# Nanobody mutations against a Pseudomonas aeruginosa helix-turn-helix protein

The target is a helix-turn-helix domain-containing protein from Pseudomonas aeruginosa.

Target sequence: GADPGRPAVARLQALLAERLAEPPDLDEMAEQVGLSKYHLLRAFKKATGLSPRQWSMQLRTRRALGLLRRGLAVGEVAHALGFADQSHLTRYFTSAYGISPGRYQRAVRG

Starting nanobody (both chains numbered sequentially): QVQLVESGGGLVQVGGSLRLSCVVSGSTISSNVMGWYRQAPGKRREMVADIFSTGITEYAGSVKGRFTISRDNAKKTSYLQMNNVKPEDTGVYYCRLISSESYWGQGTQVTVSS

Co-folded model of the target and the binder:
Amino acid sequence: GADPGRPAVARLQALLAERLAEPPDLDEMAEQVGLSKYHLLRAFKKATGLSPRQWSMQLRTRRALGLLRRGLAVGEVAHALGFADQSHLTRYFTSAYGISPGRYQRAVRG
Amino acid sequence: QVQLVESGGGLVQVGGSLRLSCVVSGSTISSNVMGWYRQAPGKRREMVADIFSTGITEYAGSVKGRFTISRDNAKKTSYLQMNNVKPEDTGVYYCRLISSESYWGQGTQVTVSS
């Protein structure tokens, strides 16, 4: 049988992905899936290994790859995905991929 | 001199499997991005897969779930496992290394036959 929190986690992942640039806060997340904040965080961590915030940041960082390949400037990518600025994107991107967004973009365009 | 040599290309039947290898000489690969690209006749070269130095992978939508990129840093080798191949997978497959500069192999032909 399904984990009782698993349908709620799937709904939350869909919500976070839909609103990636302006994600809901914890109160709204809990309301949307019908769980207390405590149970939501526990269920999400159990299912994904991450907090909702961490999960959202990973998704933003992964989507940056495609946008950079399409030729959007690094600052435009940061803005489109909800990073505070280019430096914020660069920190997460380089930590995830071992290469800066600018260096990656220049390589894939060359 | 950095050189990339692809191998493992050839003829494969629709639905079959093929494994491509890319051996790098003249550089390590552990801190670098390795990639596979392909070019079909009359089309532009397109990304197939990247594997980053951190181990994270990225795939073109057309191959996701069917192809797997991997690397063996000790052997300076990148691999592309191609499963459930389709006619549209036919093309020349190029290995890529992104370091301080970008390097390409000479390519290996993959032909998918029905």

All structures and binding changes here were predicted by a computational model, and none was measured.

## Contacts around the target's R103 and Y97

When S100N was introduced into the nanobody's CDR3, the predicted complex was about as tight as before. Serine and asparagine both hydrogen-bonded to the target's R103 through their backbone, which probably explains why the side chain mattered little. The starting design remained the template.

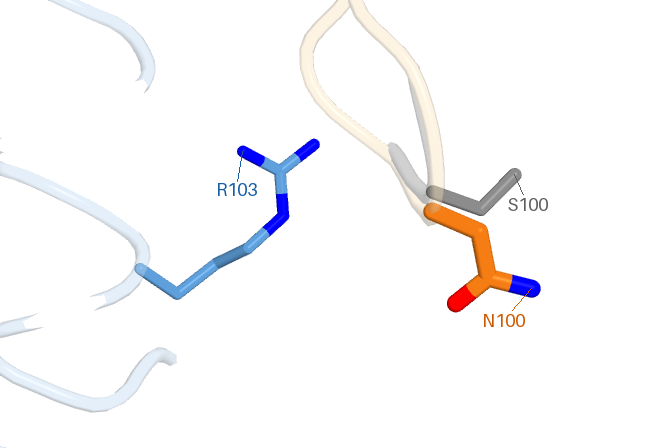
S100N beside the target's R103, with the old side chain gray, the new one orange and target residues blue. The close-ups each come from a single predicted structure, whose polar contacts are dashed; only those that persist from model to model count as bonds in the text.

The predicted outcome for F52N, in CDR2, was a large loss against the template. The phenylalanine had nestled against the target's L65, Y97, I99 and Y104, whereas the mutant could not be placed reliably. A small polar amide is presumably a poor substitute for a ring on such a hydrophobic patch.

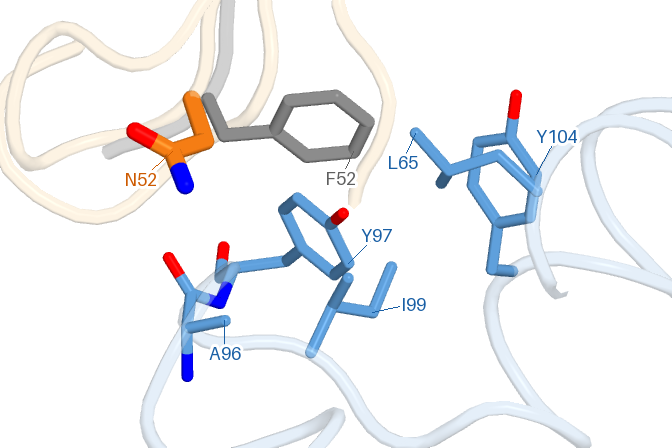
F52N overlaid on the template's pose, with the target's L65, Y97, I99 and Y104.

The model said I56N, also in CDR2, strengthened the interface. Isoleucine had rested against the target's A96 and Y97. Asparagine kept the Y97 contact and added a hydrogen bond to the A96 backbone, the likely source of the gain. This mutant became the template.

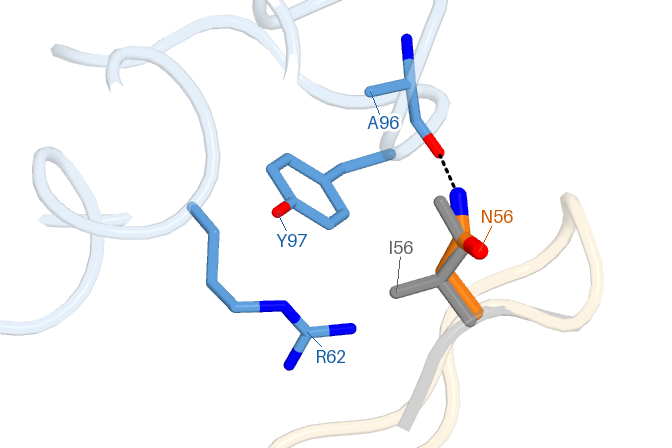
I56N with the target's R62, A96 and Y97.

The computed verdict on S53G+I98F+E101A was sharply reduced binding. The binder's G53 and A101 made little or no contact, much like their predecessors, while F98 spread from the target's A107 onto Y104 and V108. Elsewhere, the binder's E58 gained packing against target R62, but its E58 salt bridge and M47 contact with target R69 disappeared, as did F52's contact with target I99. The bulkier ring may have shifted the fit, though no mutation was isolated.

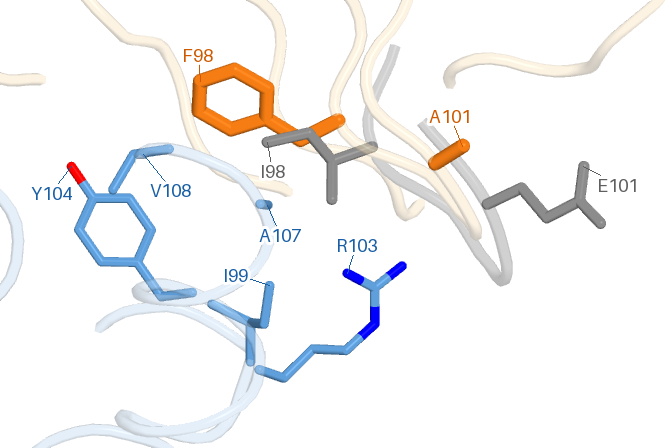
I98F and E101A with the target's R103, Y104, A107 and V108.

The S99Y mutant was expected to bind far less avidly than the template. This CDR3 serine had made a backbone hydrogen bond to the target's R103, and with tyrosine no convincing complex emerged. A large ring may not fit with the loop in that position.

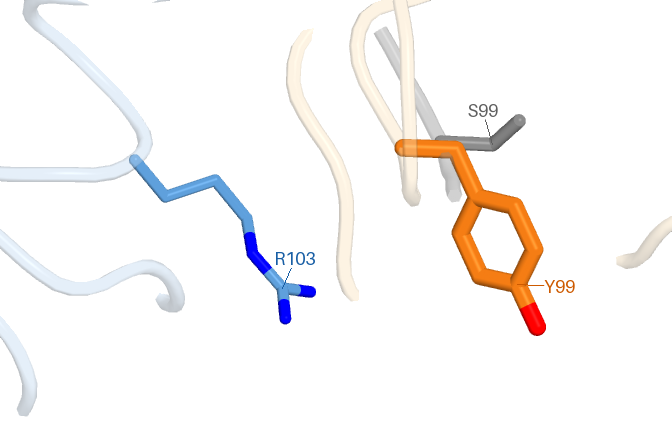
S99Y beside the target's R103.

When F52I was introduced, the modelled complex was much weaker. The nanobody adopted a different pose, with I52 against the target's R103 and A107 instead of the patch around Y97. Hydrophobicity alone was apparently not enough, suggesting that the ring's size and flat shape matter.

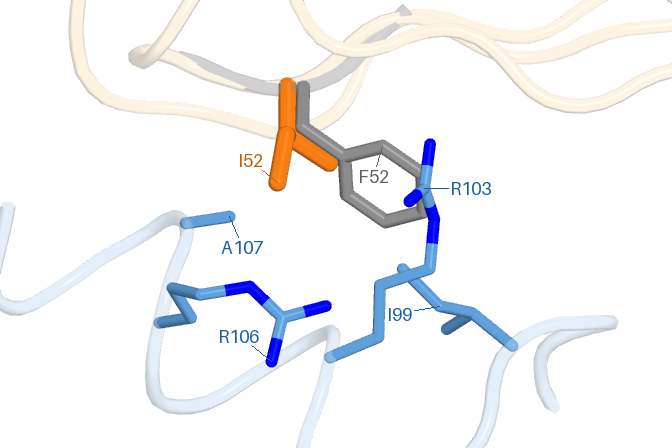
F52I with the old binder overlaid on the new pose, near the target's I99, R103 and A107.

## CDR2 along the target's R62, R69 and A96

The predicted outcome for N32Y+E58D+S100D, compared with the template, was a gain. CDR1 position 32 had no stable contact either way. In CDR2, the shorter D58 kept the packing on target L65 and the salt bridge to R69, but gave up the one to R62. The binder's S100 only grazed target R103 in this template, whereas D100 made a backbone hydrogen bond to it, and its negative charge may also suit that arginine. Credit could not be divided, and all three were carried forward.

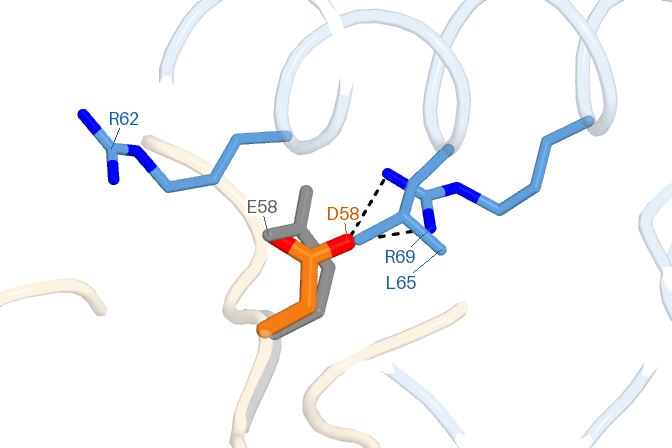
E58D with the target's R62, L65 and R69.

The model said N56Y+I98V+E101W greatly weakened the interface. The binder's Y56 traded the hydrogen bond to the target's A96 backbone for one to R62, packing against R62 and Y97. In CDR3, V98 still touched target A107, W101 lost a faint contact with R103, and R96 picked up target V108. The binder's K64 also ended up near target R62. That repulsion and the lost A96 bond were both plausible costs.

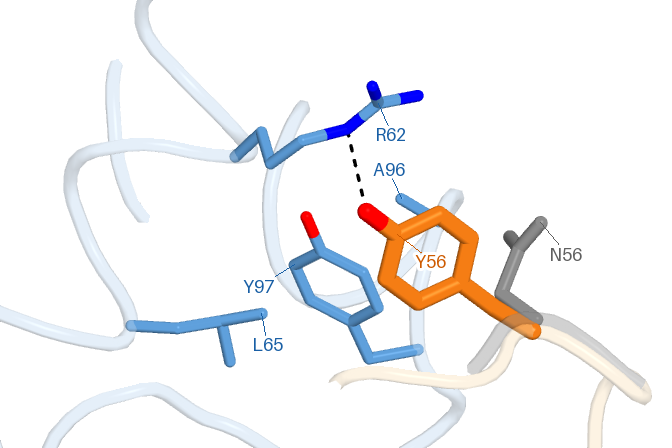
N56Y with the target's R62, L65, A96 and Y97.

The computed verdict on T54N was severely reduced binding. This CDR2 threonine had hydrogen-bonded to the target's A96 backbone while packing against A96 and Y97, and the mutant had no dependable pose. Asparagine can hydrogen-bond too, so threonine's compact, branched shape probably mattered.

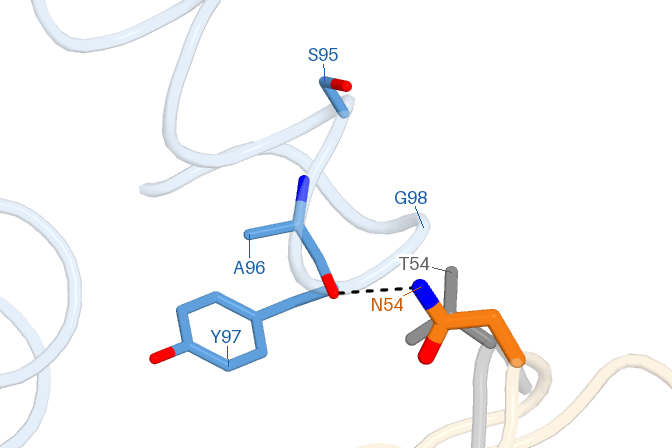
T54N with the target's S95, A96, Y97 and G98.

The S53A+D58E+I98V mutant was expected to bind much less avidly than the template. The binder's S53 had brushed the target's Y97 and G98, D58 had engaged L65 and R69, and I98 had touched A107. With the mutations, no reliable complex was found. Both E58 and V98 had appeared in well-defined poses earlier, so suspicion fell on S53A or the combination, but the contacts did not settle it.

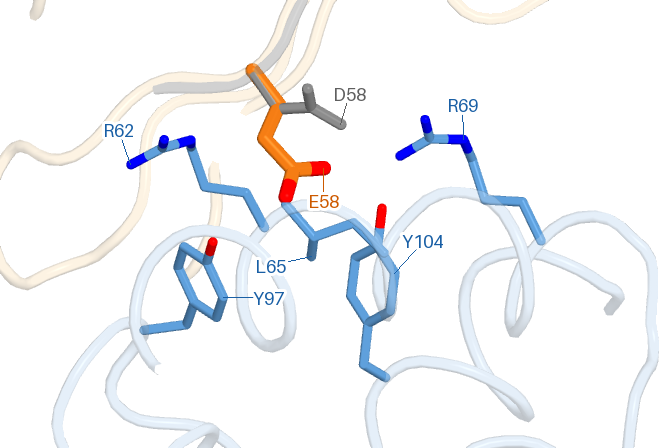
D58E overlaid on the template's pose, with the target's R62, L65 and R69.

When T54E+D58E+S99R was introduced, the predicted complex was far weaker. No trustworthy pose remained to replace the template's contacts with the target's A96, Y97, L65, R69 and R103. Long, charged side chains had gone into two binder positions already sensitive to change, 54 and 99, and either could have been responsible.

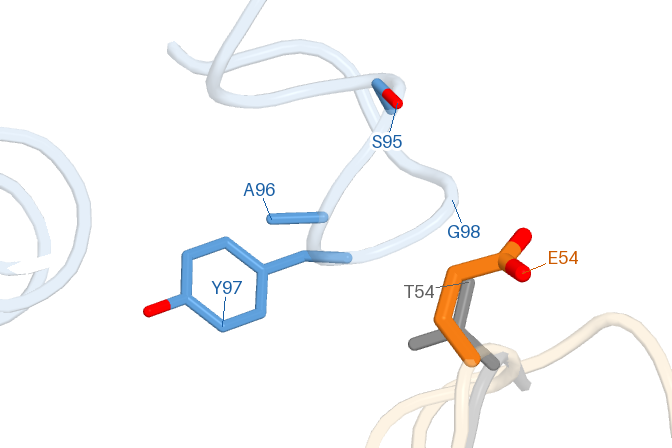
T54E with the target's S95, A96, Y97 and G98.

## CDR3 near the target's A107, and the CDR2 side chains

Against the template, the predicted outcome for S31R+T57I+S102T was a gain. CDR1 position 31 made no lasting contact before or after. The binder's T57 had none in this template either, but I57 formed a backbone hydrogen bond to target R62. In CDR3, T102 sat against target A107, which serine had only skimmed, perhaps thanks to its extra methyl. The binder's I98 also reached target I99, while its R96 lost a hydrogen bond to the A107 backbone. All three entered the template, with their separate effects unknown.

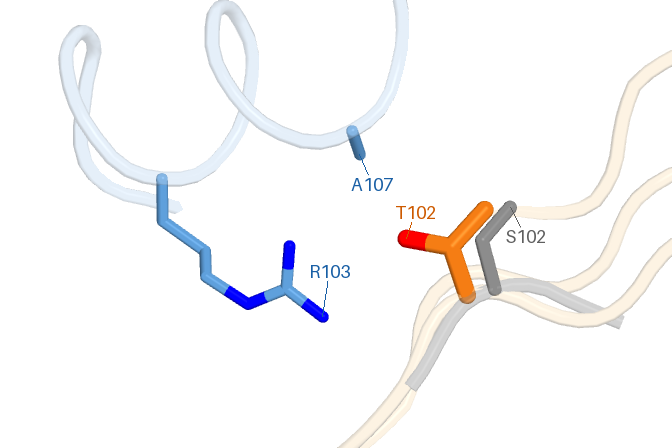
S102T with the target's R103 and A107.

The model said N56L weakened the interface. Leucine lay against the target's A96 and Y97, as the original isoleucine had, but its side chain could not make asparagine's hydrogen bond to the A96 backbone. That supported the idea that this bond was worth more than extra nonpolar contact.

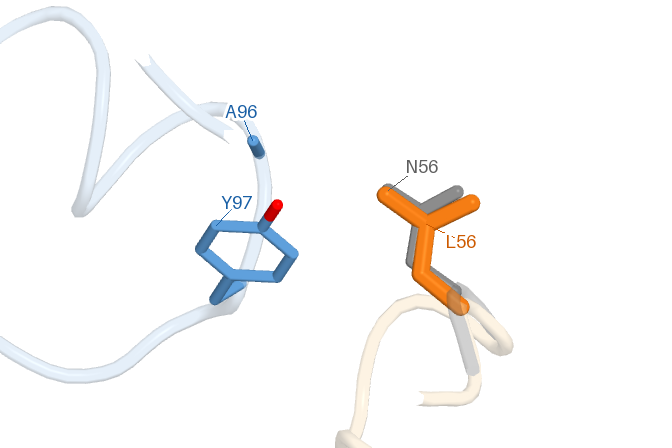
N56L with the target's A96 and Y97.

The computed verdict on D58N was reduced binding. The neutral amide stayed against the target's L65 but lost the salt bridge to R69. The binder's I57, I98 and T102 also lost their contacts with target R62, I99 and A107, respectively. Since the two side chains are nearly the same shape, charge was the likely difference.

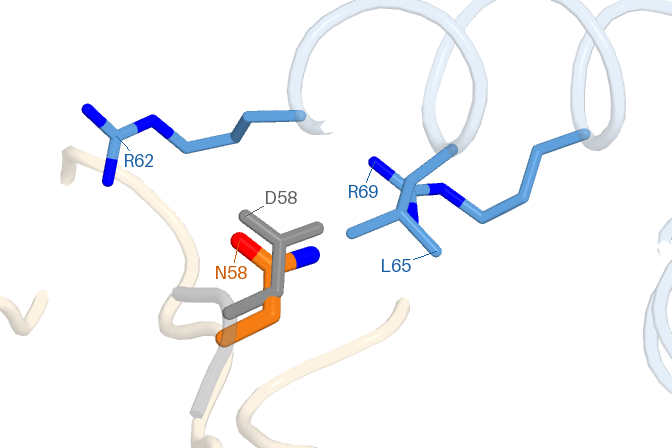
D58N with the target's R62, L65 and R69.

The F52N mutant, made this time on the updated template, was expected to bind far less avidly. Again, the ring's contacts with the target's L65, Y97, I99 and Y104 gave way to an uncertain pose. The intervening gains evidently could not make up for it.

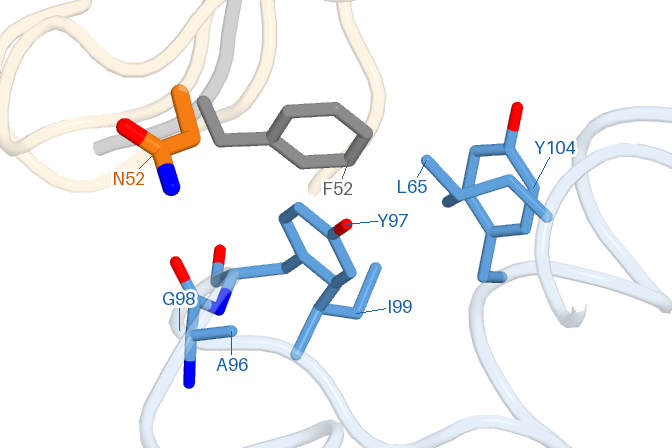
F52N overlaid on the updated template's pose, with the target's L65, Y97, I99 and Y104.

## Around the target's V108, A96 and R69

When R96I was introduced at the base of CDR3, the modelled complex was tighter. Arginine had only glanced off the target's V108, and isoleucine only glanced off A107. However, the binder's framework Y37 now packed against V108, and its D50 against target Y104. Removing a long, charged side chain may have let those surfaces settle together. This mutant became the template.

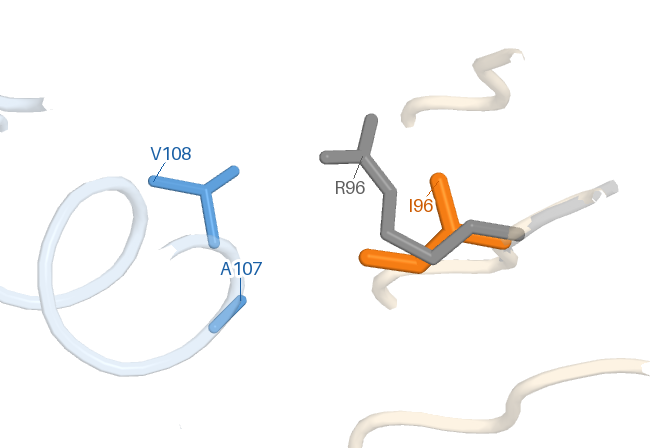
R96I with the target's A107 and V108.

The predicted outcome for T54A was a loss relative to the template. Alanine kept neither the hydrogen bond to the target's A96 backbone nor the packing on A96 and Y97. Together with T54N, this suggested that the site needs threonine's hydroxyl and methyl in their particular arrangement.

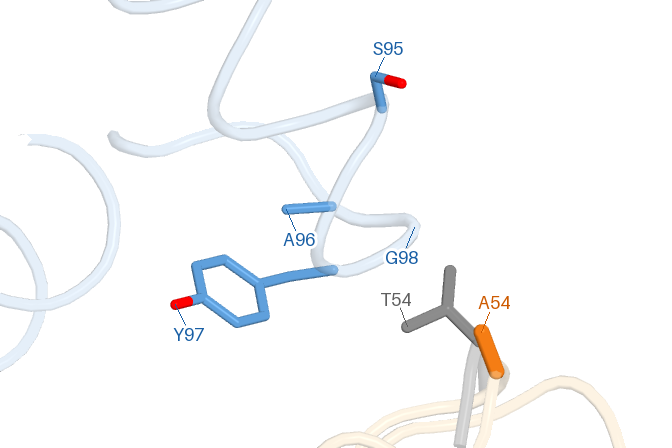
T54A with the target's S95, A96, Y97 and G98.

The model said N56R+D58I+S99D weakened the interface. The binder's R56 lay against the target's A96 and Y97 without the hydrogen bond. Its I58 touched target R62, L65 and Y97 but could not form the R69 salt bridge, while D99 preserved the backbone bond to target R103. The two lost polar interactions were the likeliest explanation, consistent with N56L and D58N.

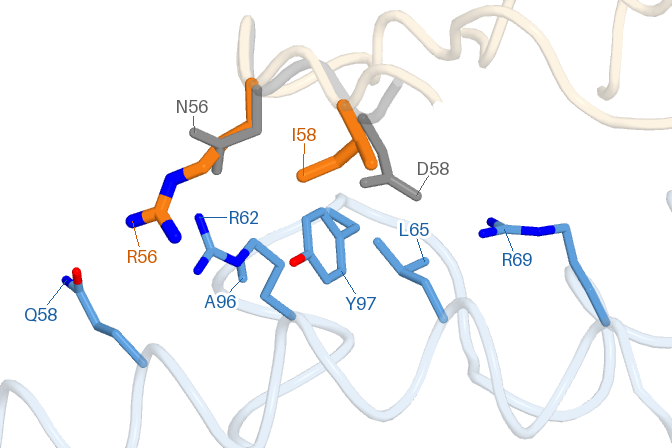
N56R and D58I with the target's R62, L65, R69, A96 and Y97.

The computed verdict on D50I, in CDR2, was reduced binding. Aspartate had formed a salt bridge with the target's R69 and both hydrogen-bonded to and packed against Y104. Isoleucine held no consistent contact, and the binder's I98 and T102 lost their packing on target I99 and A107, respectively. This spot appeared to need a polar, probably acidic, side chain.

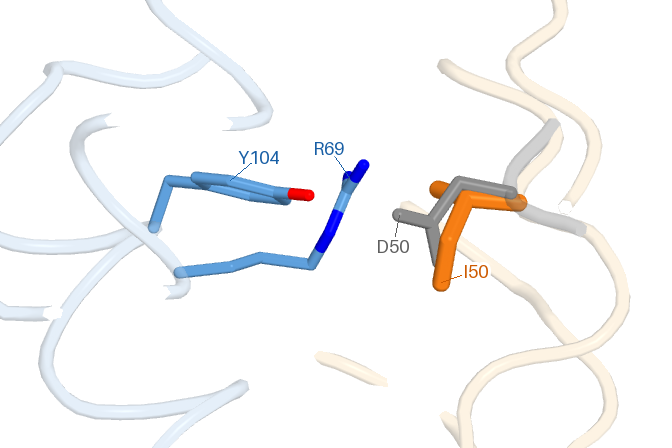
D50I with the target's R69 and Y104.

## What the target wants from a binder

The best design carried S31R+N32Y+I56N+T57I+E58D+R96I+S100D+S102T. It was predicted to bind far better than the starting nanobody, with a confidently modelled interface.

Its sequence: QVQLVESGGGLVQVGGSLRLSCVVSGSTISRYVMGWYRQAPGKRREMVADIFSTGNIDYAGSVKGRFTISRDNAKKTSYLQMNNVKPEDTGVYYCILISDETYWGQGTQVTVSS

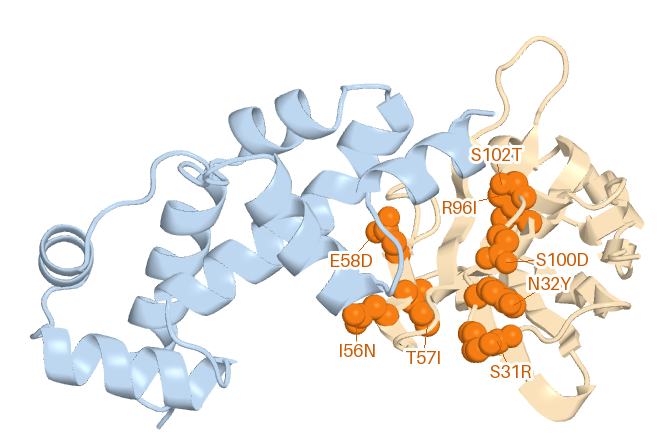
The whole final complex, with the target pale blue, the binder pale orange and side chains that differ from the start as orange spheres.

The predictions favored a CDR2 built around F52, whose ring covered the target's L65, Y97, I99 and Y104. Beside it, they favored T54 and N56, compact polar residues that hydrogen-bonded to the target's A96 backbone while touching Y97. They also favored acids at binder positions 50 and 58, both paired with target R69, with D50 bonding to Y104 as well.

In CDR3, the preferred design met target R103 through the backbone of residues 99 to 101 and a hydrogen bond from T102, while I98 and T102 covered target A107. Isoleucine was favored over arginine at binder position 96, with Y37 then resting on target V108. The mutations at binder positions 31, 32, 57 and 102, like E58D and S100D, succeeded only within groups, so their individual value remained uncertain.

The predictions argued against replacing the binder's F52 or T54, giving up the A96 hydrogen bond at 56, removing the charge at 50 or 58, or putting a bulky residue at 99. Extra packing did not rescue mutants that had lost those polar interactions.